The target is a tRNA-uridine aminocarboxypropyltransferase from Pseudobdellovibrionaceae, or possibly one domain of it. The site is a mostly helical surface, bordered by loops, that mixes charged and hydrophobic side chains.

Target sequence: MNQPFSRKRKTINPCPTCFLHRQRCICDSIPKLDLKTRLSLIIHAKEMKRTTNTGRLALQALTNSQMIVRGSTTERVDLSSLLDPNYETYVLFPSDDALNLEDLQPQKPVQLIVSDGNWRQASKLNTRHPELGHLPRVKIGAANTAKYHLRKEHFSEGLSTLEAIALAFRIVEGEAVGDSLLALYHKKLTATLEGRGVNLEK

The binder is a nanobody of 118 residues, starting from: QVQLVESGGGLVQPGGSLRLSCVASGFTSDYTIDNWFRQAPGKEREFVAGVYGGIGLTYYADSVKGRFTVSRDDAKNTVYLQMNSLKPEDTGVYYCKRLDLPTGKELWGQGTQVTVSS

Backbone model:
Amino acid sequence: MNQPFSRKRKTINPCPTCFLHRQRCICDSIPKLDLKTRLSLIIHAKEMKRTTNTGRLALQALTNSQMIVRGSTTERVDLSSLLDPNYETYVLFPSDDALNLEDLQPQKPVQLIVSDGNWRQASKLNTRHPELGHLPRVKIGAANTAKYHLRKEHFSEGLSTLEAIALAFRIVEGEAVGDSLLALYHKKLTATLEGRGVNLEK
Amino acid sequence: QVQLVESGGGLVQPGGSLRLSCVASGFTSDYTIDNWFRQAPGKEREFVAGVYGGIGLTYYADSVKGRFTVSRDDAKNTVYLQMNSLKPEDTGVYYCKRLDLPTGKELWGQGTQVTVSS
């Protein structure tokens, strides 16, 4: 009798939109934000089914957004929308040479490219897709942001993508937009942890 | 009873400085956003500055960048707004707002008057 590769029990028949147990579904809490800033989320095909994937919630909240799936063996990824000249396009990536997002003075609407997953997956994006390697990188704020962001990702894999998107949109679209996305992130985090039997400290 | 109380407003000459305080009582959380807003007579309330409390990330309206600094002292549960190089257009009632991110609950202070006039 063979057991599967993973012994973890995944959520059976989760909500197709928020990926929580259907009793903990948060879809009624997802804001609808119609913004000039475009989110372009690049997700590896292996990440499409993870219940902890928070980046796809950003797609539900942001009407000017798209998902680009990479790593499929049956399709060549189409990156042409990332080269749209009507946008100033940046990759959200906390490298040493990244520009501070808050220091930008864009002349066109911004397109933010975000790789869904951990920072290791984001670093591979430049290597695997050289047409993106020339795009400028941006990062969120000071070193304290990097420490907190990495700590969160370390303990809640996939849950930090929406937080990073929310913080970036707070910078480019203002407080009301960012706070709405941050509240969505924290609502997803709370529902996920309660589904695991963990009470958040208050 | 959870409450936000602003203080530190007053009358100051152009080019002067003020430091506003917002003390939160009855409430502590690592996951808050603390914002300062202001409202001039006859105008709508506008965002000034804010801090995401868990990681200390700060944000500023373009009109105050380089002149204002927002900060938070977690031990005192207090949010500050240091206002330097004040201009007459900075005049207004300054409000602090706290958003508790896990619950979505918003709290507003009652405001403190800042007047910049020669």

Numbering runs sequentially along each chain, without an antibody scheme. All structures and binding effects here are computed rather than measured, and may be mistaken. Each variant carries one binder mutation and is compared with the baseline, the best design up to that point.

## Variant 1: position 57

Mutating leucine 57 to alanine in CDR2 leaves the ranking essentially unchanged. The leucine rests against the target's Leu167, whereas alanine only grazes the target's Asn144, and the binder's Leu99 also loses its contact with the target's Asp179. The leucine's packing seems to contribute little. The starting design remains the baseline.

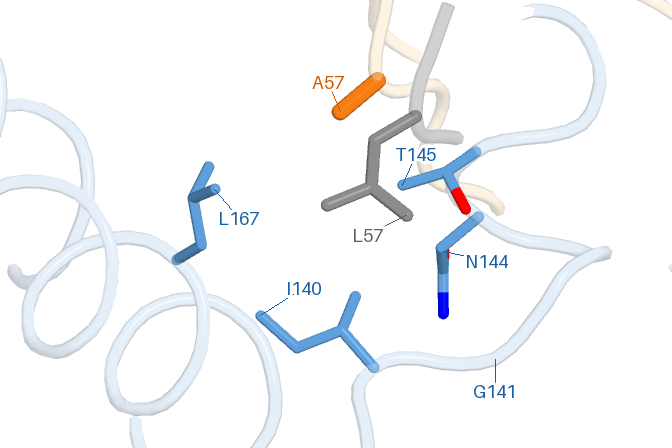
Leucine 57 to alanine near the target's Asn144 and Leu167, with the old side chain gray, the new one orange and target residues blue. Throughout, dashed lines are the polar contacts of just the one model drawn; some don't hold up in repeat predictions, and the text doesn't count them.

## Variant 2: position 55

With isoleucine 55 changed to valine, the design ranks worse. This CDR2 isoleucine lies against the target's Tyr148, and with valine the binder has no reliable placement. Valine keeps the branching but is one carbon shorter, so reach may matter here.

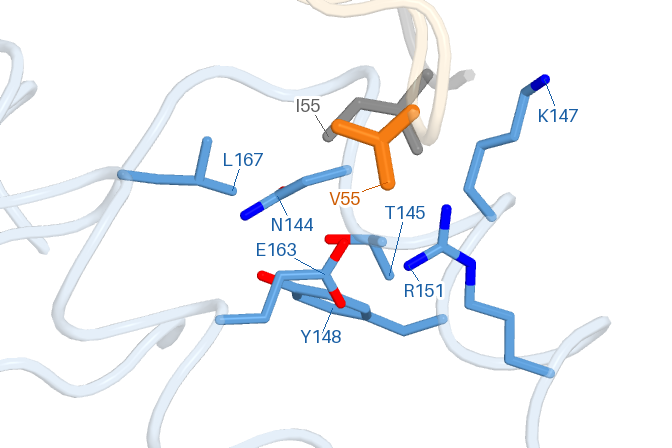
Isoleucine 55 to valine, with the target's Tyr148 and Arg151.

## Variant 3: position 101

Changing leucine 101 to asparagine in CDR3 is predicted to diminish binding sharply. The leucine sits against the target's Leu182, Ala183 and His186, and the variant yields no trustworthy complex. An amide is about the same size but costs more to take out of water, which probably makes it a poor partner for this largely nonpolar patch.

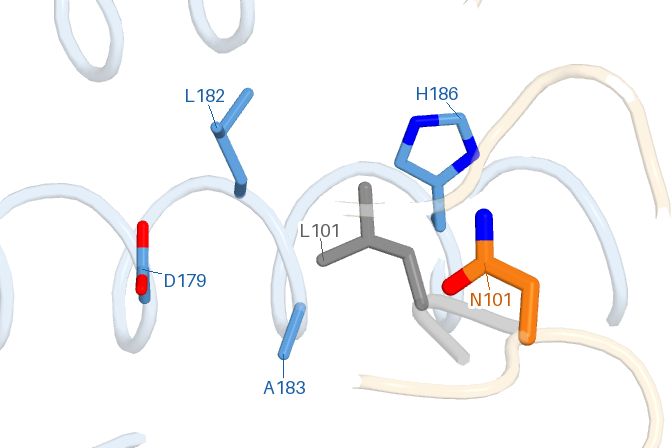
Leucine 101 to asparagine, overlaid on the baseline pose beside the target's Leu182, Ala183 and His186.

## Variant 4: position 100

The modelled interaction gets weaker when aspartate 100 becomes serine. This CDR3 aspartate has no consistent contact with the target, yet the binder's position becomes uncertain without it. The contacts do not explain the result, though an effect on loop shape or charge is possible.

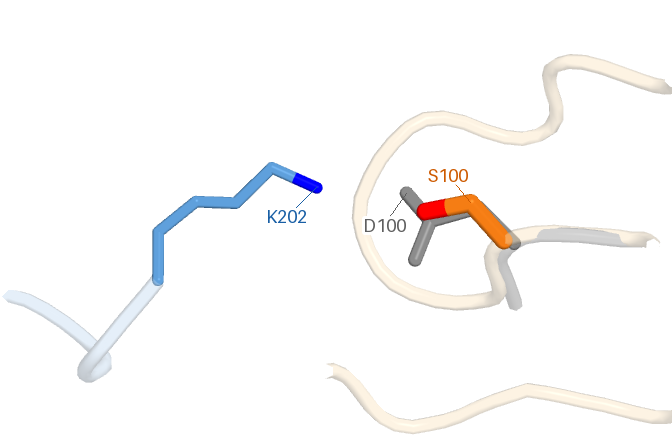
Aspartate 100 to serine, overlaid on the baseline pose with the target's Lys202.

## Variant 5: position 55

Isoleucine 55 to glutamate is computed to be unfavorable. The isoleucine's contact with the target's Tyr148 gives way to a complex that cannot be modelled with confidence. Glutamate has the length that valine lacks, so the position may need hydrophobic character as well as reach.

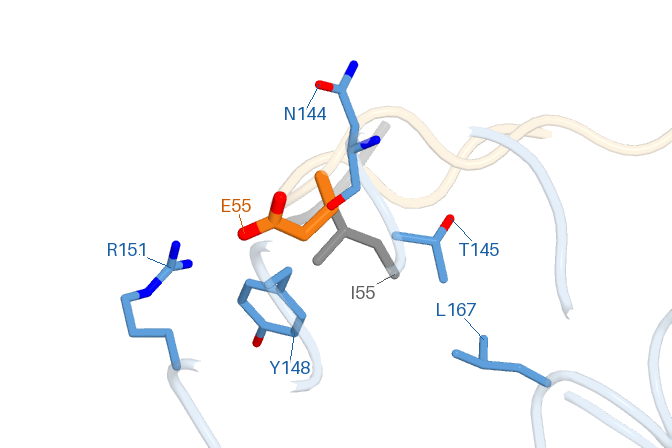
Isoleucine 55 to glutamate, overlaid on the baseline pose near the target's Tyr148 and Arg151.

## Variant 6: position 57

Replacing leucine 57 with phenylalanine is predicted to boost binding. The ring keeps the contact with the target's Leu167 and extends to Ile140 in a target loop, while the binder's Ile55 picks up the target's Arg151. Since alanine made little difference, the gain plausibly comes from spanning two hydrophobic residues that leucine cannot bridge. This variant becomes the baseline.

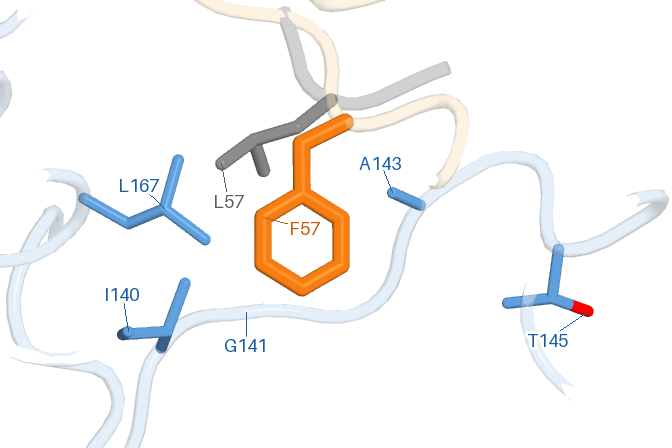
Leucine 57 to phenylalanine, with the target's Ile140 and Leu167.

## Variant 7: position 52

Tyrosine 52 to tryptophan, in CDR2, ranks far worse. The tyrosine hydrogen-bonds to the target's Glu163 and His186 while nestling against Glu163, Leu167 and Leu182. Tryptophan gives no dependable pose, probably because its larger ring lacks the hydroxyl and fits this space poorly.

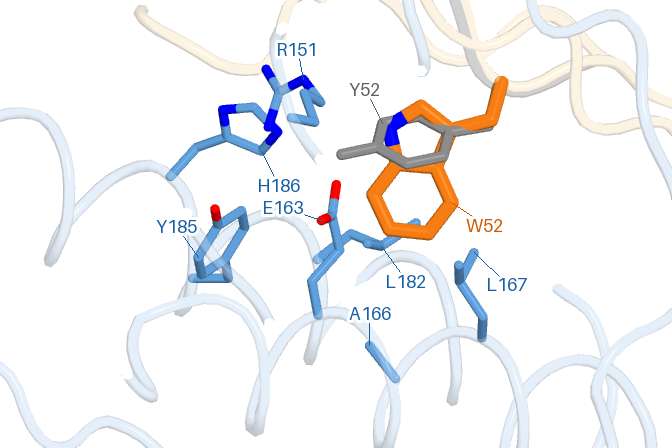
Tyrosine 52 to tryptophan, overlaid on the baseline pose among the target's Glu163, Leu167, Leu182 and His186.

## Variant 8: position 52

The modelled interaction gets much weaker with tyrosine 52 changed to arginine. Arginine could in principle pair with the target's Glu163, but no convincing complex emerges. A flexible, charged chain is presumably a poor substitute for a ring against the target's Leu167 and Leu182.

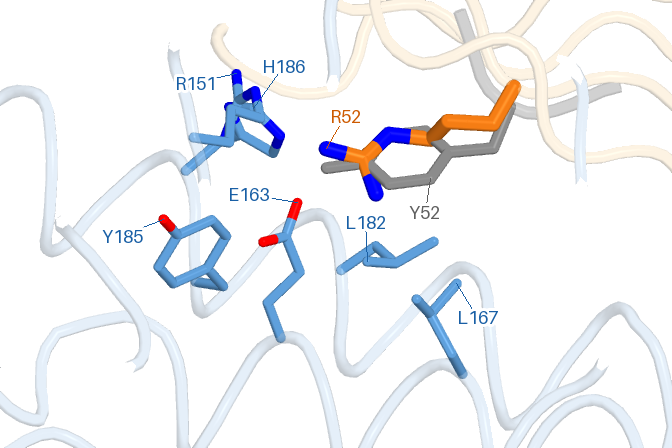
Tyrosine 52 to arginine, overlaid on the baseline pose near the target's Arg151, Glu163 and Leu167.

## Variant 9: position 99

Mutating leucine 99 to tyrosine in CDR3 is computed to be strongly unfavorable. In this baseline the leucine only brushes the target's Asp179, but with tyrosine the docking becomes unreliable. So light a contact does not account for a loss this large.

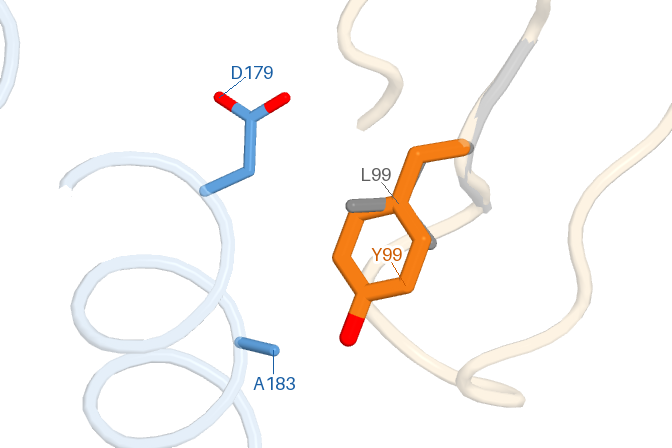
Leucine 99 to tyrosine, overlaid on the baseline pose with the target's Asp179 and Ala183.

## Variant 10: position 52

Tyrosine 52 to phenylalanine is predicted to diminish binding greatly. Only the hydroxyl is removed, and still the binder finds no settled position. This is the cleanest evidence that the hydrogen bonds to the target's Glu163 and His186 matter, and that ring packing alone is not enough.

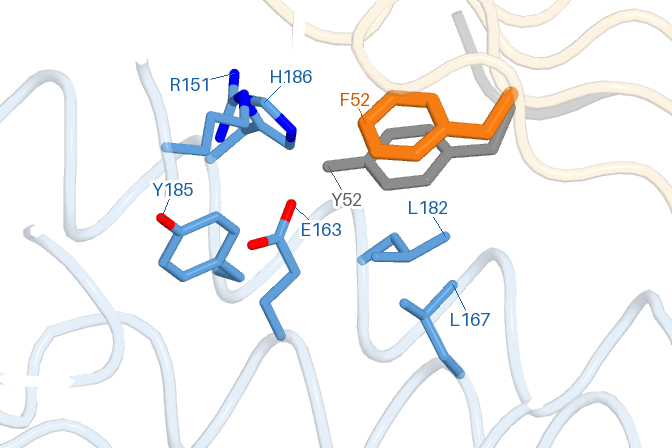
Tyrosine 52 to phenylalanine, overlaid on the baseline pose beside the target's Glu163 and His186.

## Variant 11: position 101

With leucine 101 changed to threonine, the design ranks far worse. No well-defined interface replaces the leucine's contacts with the target's Leu182, Ala183 and His186. Threonine is shorter and partly polar, so, like asparagine, it probably covers this patch poorly.

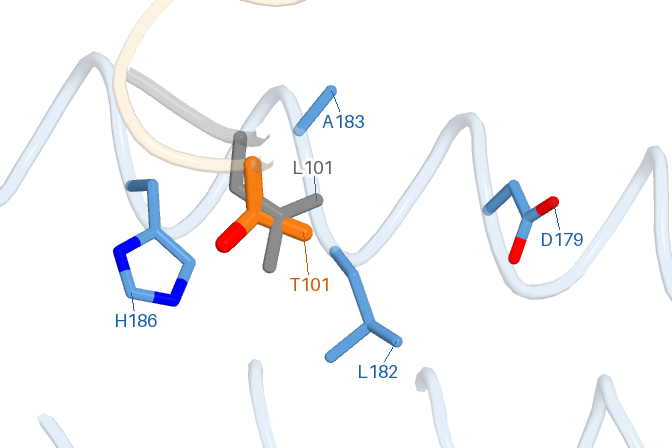
Leucine 101 to threonine, with the target's Leu182, Ala183 and His186.

## Variant 12: position 59

Changing tyrosine 59 to aspartate makes the modelled interaction much weaker. This CDR2 ring lies against the target's Arg170 and Ile171, and the variant cannot be placed reliably. A negative charge might seem to suit the arginine, but the tyrosine's broad packing surface appears to be worth more.

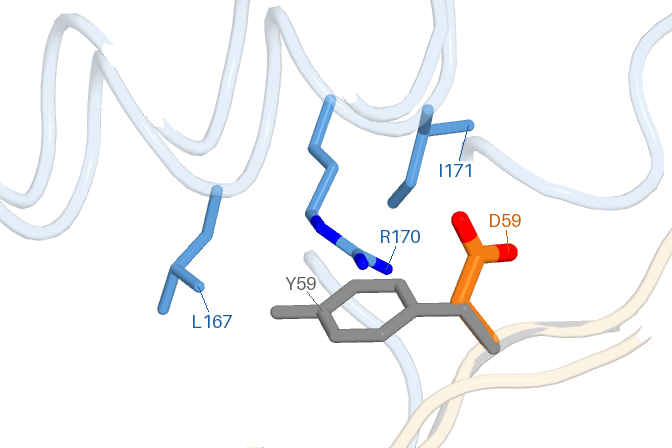
Tyrosine 59 to aspartate, overlaid on the baseline pose next to the target's Arg170 and Ile171.

## Variant 13: position 99

Leucine 99 to alanine ranks far worse. The leucine's glancing contact with the target's Asp179 again explains little, and the variant's pose is uncertain. With both a larger and a smaller side chain disfavored, leucine may be supporting the shape of CDR3.

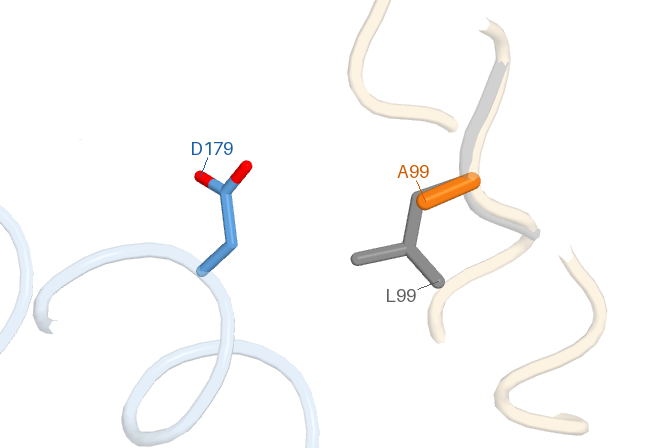
Leucine 99 to alanine, overlaid on the baseline pose with the target's Asp179.

## Variant 14: position 55

Replacing isoleucine 55 with phenylalanine is computed to be highly unfavorable. The isoleucine now leans on the target's Arg151, whereas the ring gives no credible docking. Together with valine and glutamate, this suggests a need for a hydrophobic side chain of quite particular size and shape.

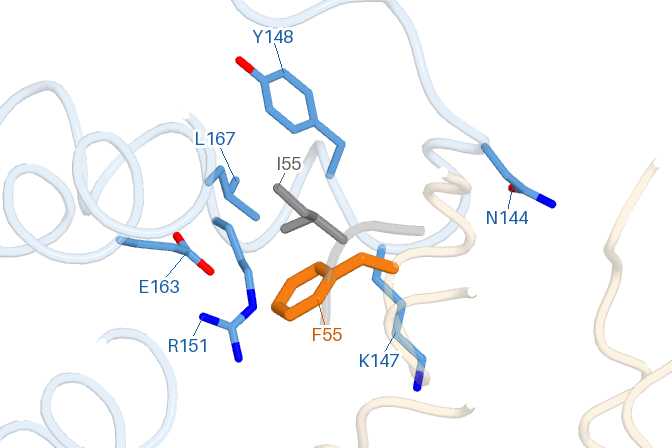
Isoleucine 55 to phenylalanine, overlaid on the baseline pose near the target's Tyr148 and Arg151.

## Variant 15: position 101

Leucine 101 to lysine is predicted to diminish binding severely. Although the target's Asp179 is nearby, the model finds no firm alternative to the leucine's packing on Leu182, Ala183 and His186. Every replacement tried here adds polarity, which points to a need for nonpolar bulk.

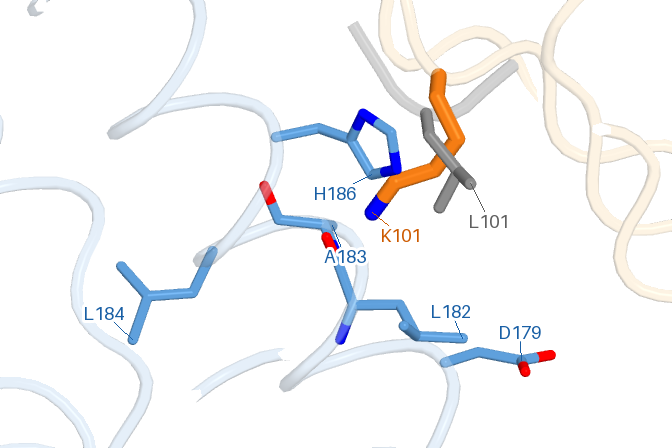
Leucine 101 to lysine, overlaid on the baseline pose with the target's Asp179, Leu182 and His186.

## Variant 16: position 54

When glycine 54 in CDR2 becomes alanine, the modelled interaction gets stronger. The glycine's backbone hydrogen bond to the target's Arg151 goes, and alanine just skims the target's Lys147 and His186. Next door, the binder's Gly53 gains a backbone hydrogen bond to that lysine. Because alanine restricts the backbone, the benefit may lie in steadying or reseating the loop. The mutation joins Phe57 in the baseline.

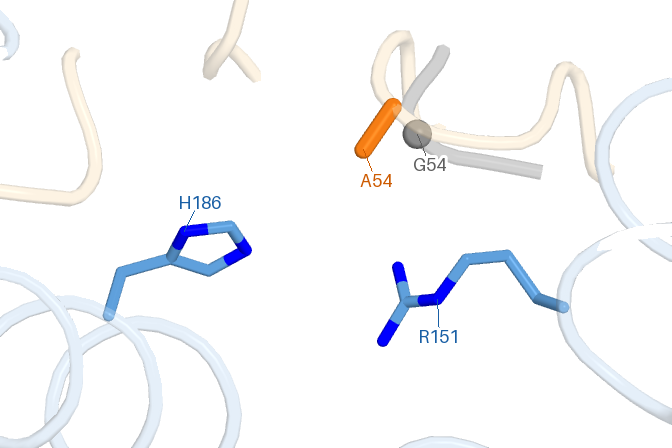
Glycine 54 to alanine, with the target's Arg151 and His186.

## Variant 17: position 33

Isoleucine 33 to valine, in CDR1, ranks better. Valine keeps the contact with the target's Asp179 but gives up Leu182. Elsewhere, the binder's Phe57 gains the target's Ala143, and its Ile55 loses contact with the target's Tyr148. The smaller side chain may let the binder settle differently, though these exchanges give no clear explanation. Val33 is carried into the baseline.

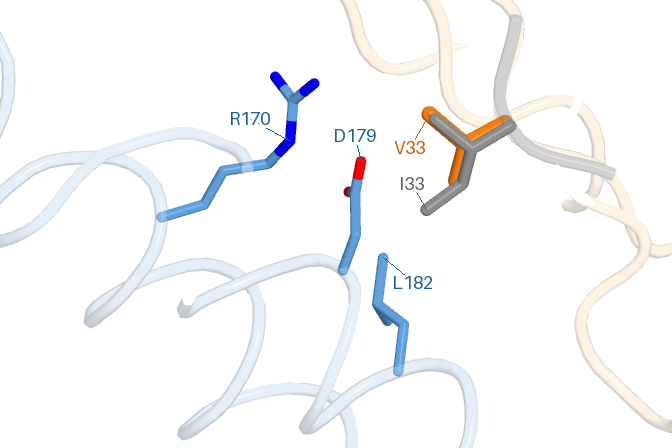
Isoleucine 33 to valine, with the target's Arg170, Asp179 and Leu182.

## Variant 18: position 52

Tyrosine 52 to proline is computed to be very unfavorable, and no reliable complex results. Proline offers neither the hydroxyl that bonds to the target's Glu163 and His186 nor the aromatic face that meets Leu167 and Leu182, and it may also distort CDR2. The baseline stands.

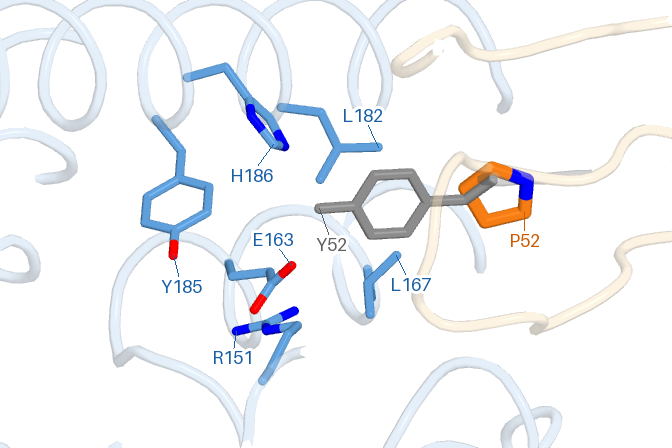
Tyrosine 52 to proline, overlaid on the baseline pose among the target's Glu163, Leu167, Leu182 and His186.

## The resulting design

The best design is variant 17, which combines leucine 57 to phenylalanine, glycine 54 to alanine and isoleucine 33 to valine. It ranks far better than the start, and its interface is predicted with confidence.

Final sequence: QVQLVESGGGLVQPGGSLRLSCVASGFTSDYTVDNWFRQAPGKEREFVAGVYGAIGFTYYADSVKGRFTVSRDDAKNTVYLQMNSLKPEDTGVYYCKRLDLPTGKELWGQGTQVTVSS

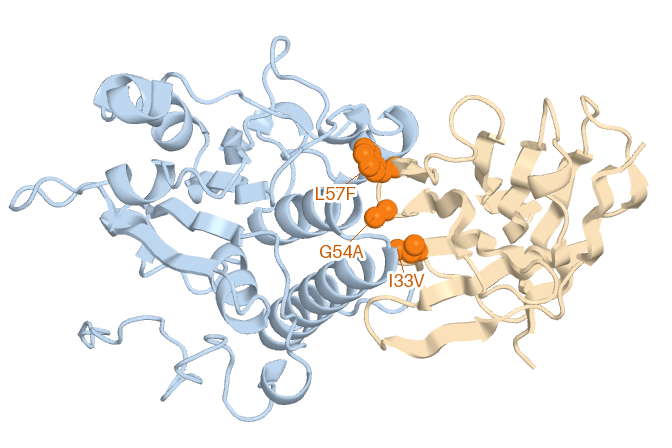
The whole final complex, with the target pale blue, the binder pale orange and the mutated side chains as orange spheres.

## What this target wants

The predictions favor hydrophobic packing along the target's helical surface, anchored by specific hydrogen bonds. On the binder, position 52 calls for tyrosine, with its ring on the target's Leu167 and Leu182 and its hydroxyl serving Glu163 and His186. Position 101 favors leucine over the target's Leu182, Ala183 and His186, and position 59 favors tyrosine against Arg170 and Ile171. Isoleucine suits position 55, ending up against the target's Arg151 and Leu159. The binder gains from phenylalanine at 57, which reaches the target's Ile140 and Ala143, and from the modest adjustments of Ala54 and Val33.

Other contacts in the final model go untested. The binder's Asn35 hydrogen-bonds to the target's Arg170 and Asp179, and its framework Asp74 forms a salt bridge with the target's Lys147. Its Phe37 and Phe47 rest on the target's Glu175, and its Tyr31 and Pro102 on the target's His186.

The predictions argue against polar residues at binder position 101, against losing the Tyr52 hydroxyl, against resizing Ile55, and against trading a packing side chain for a charge simply because an opposite charge is nearby. They also favor keeping the binder's Leu99 and Asp100, which seem to matter despite making little or no contact with the target.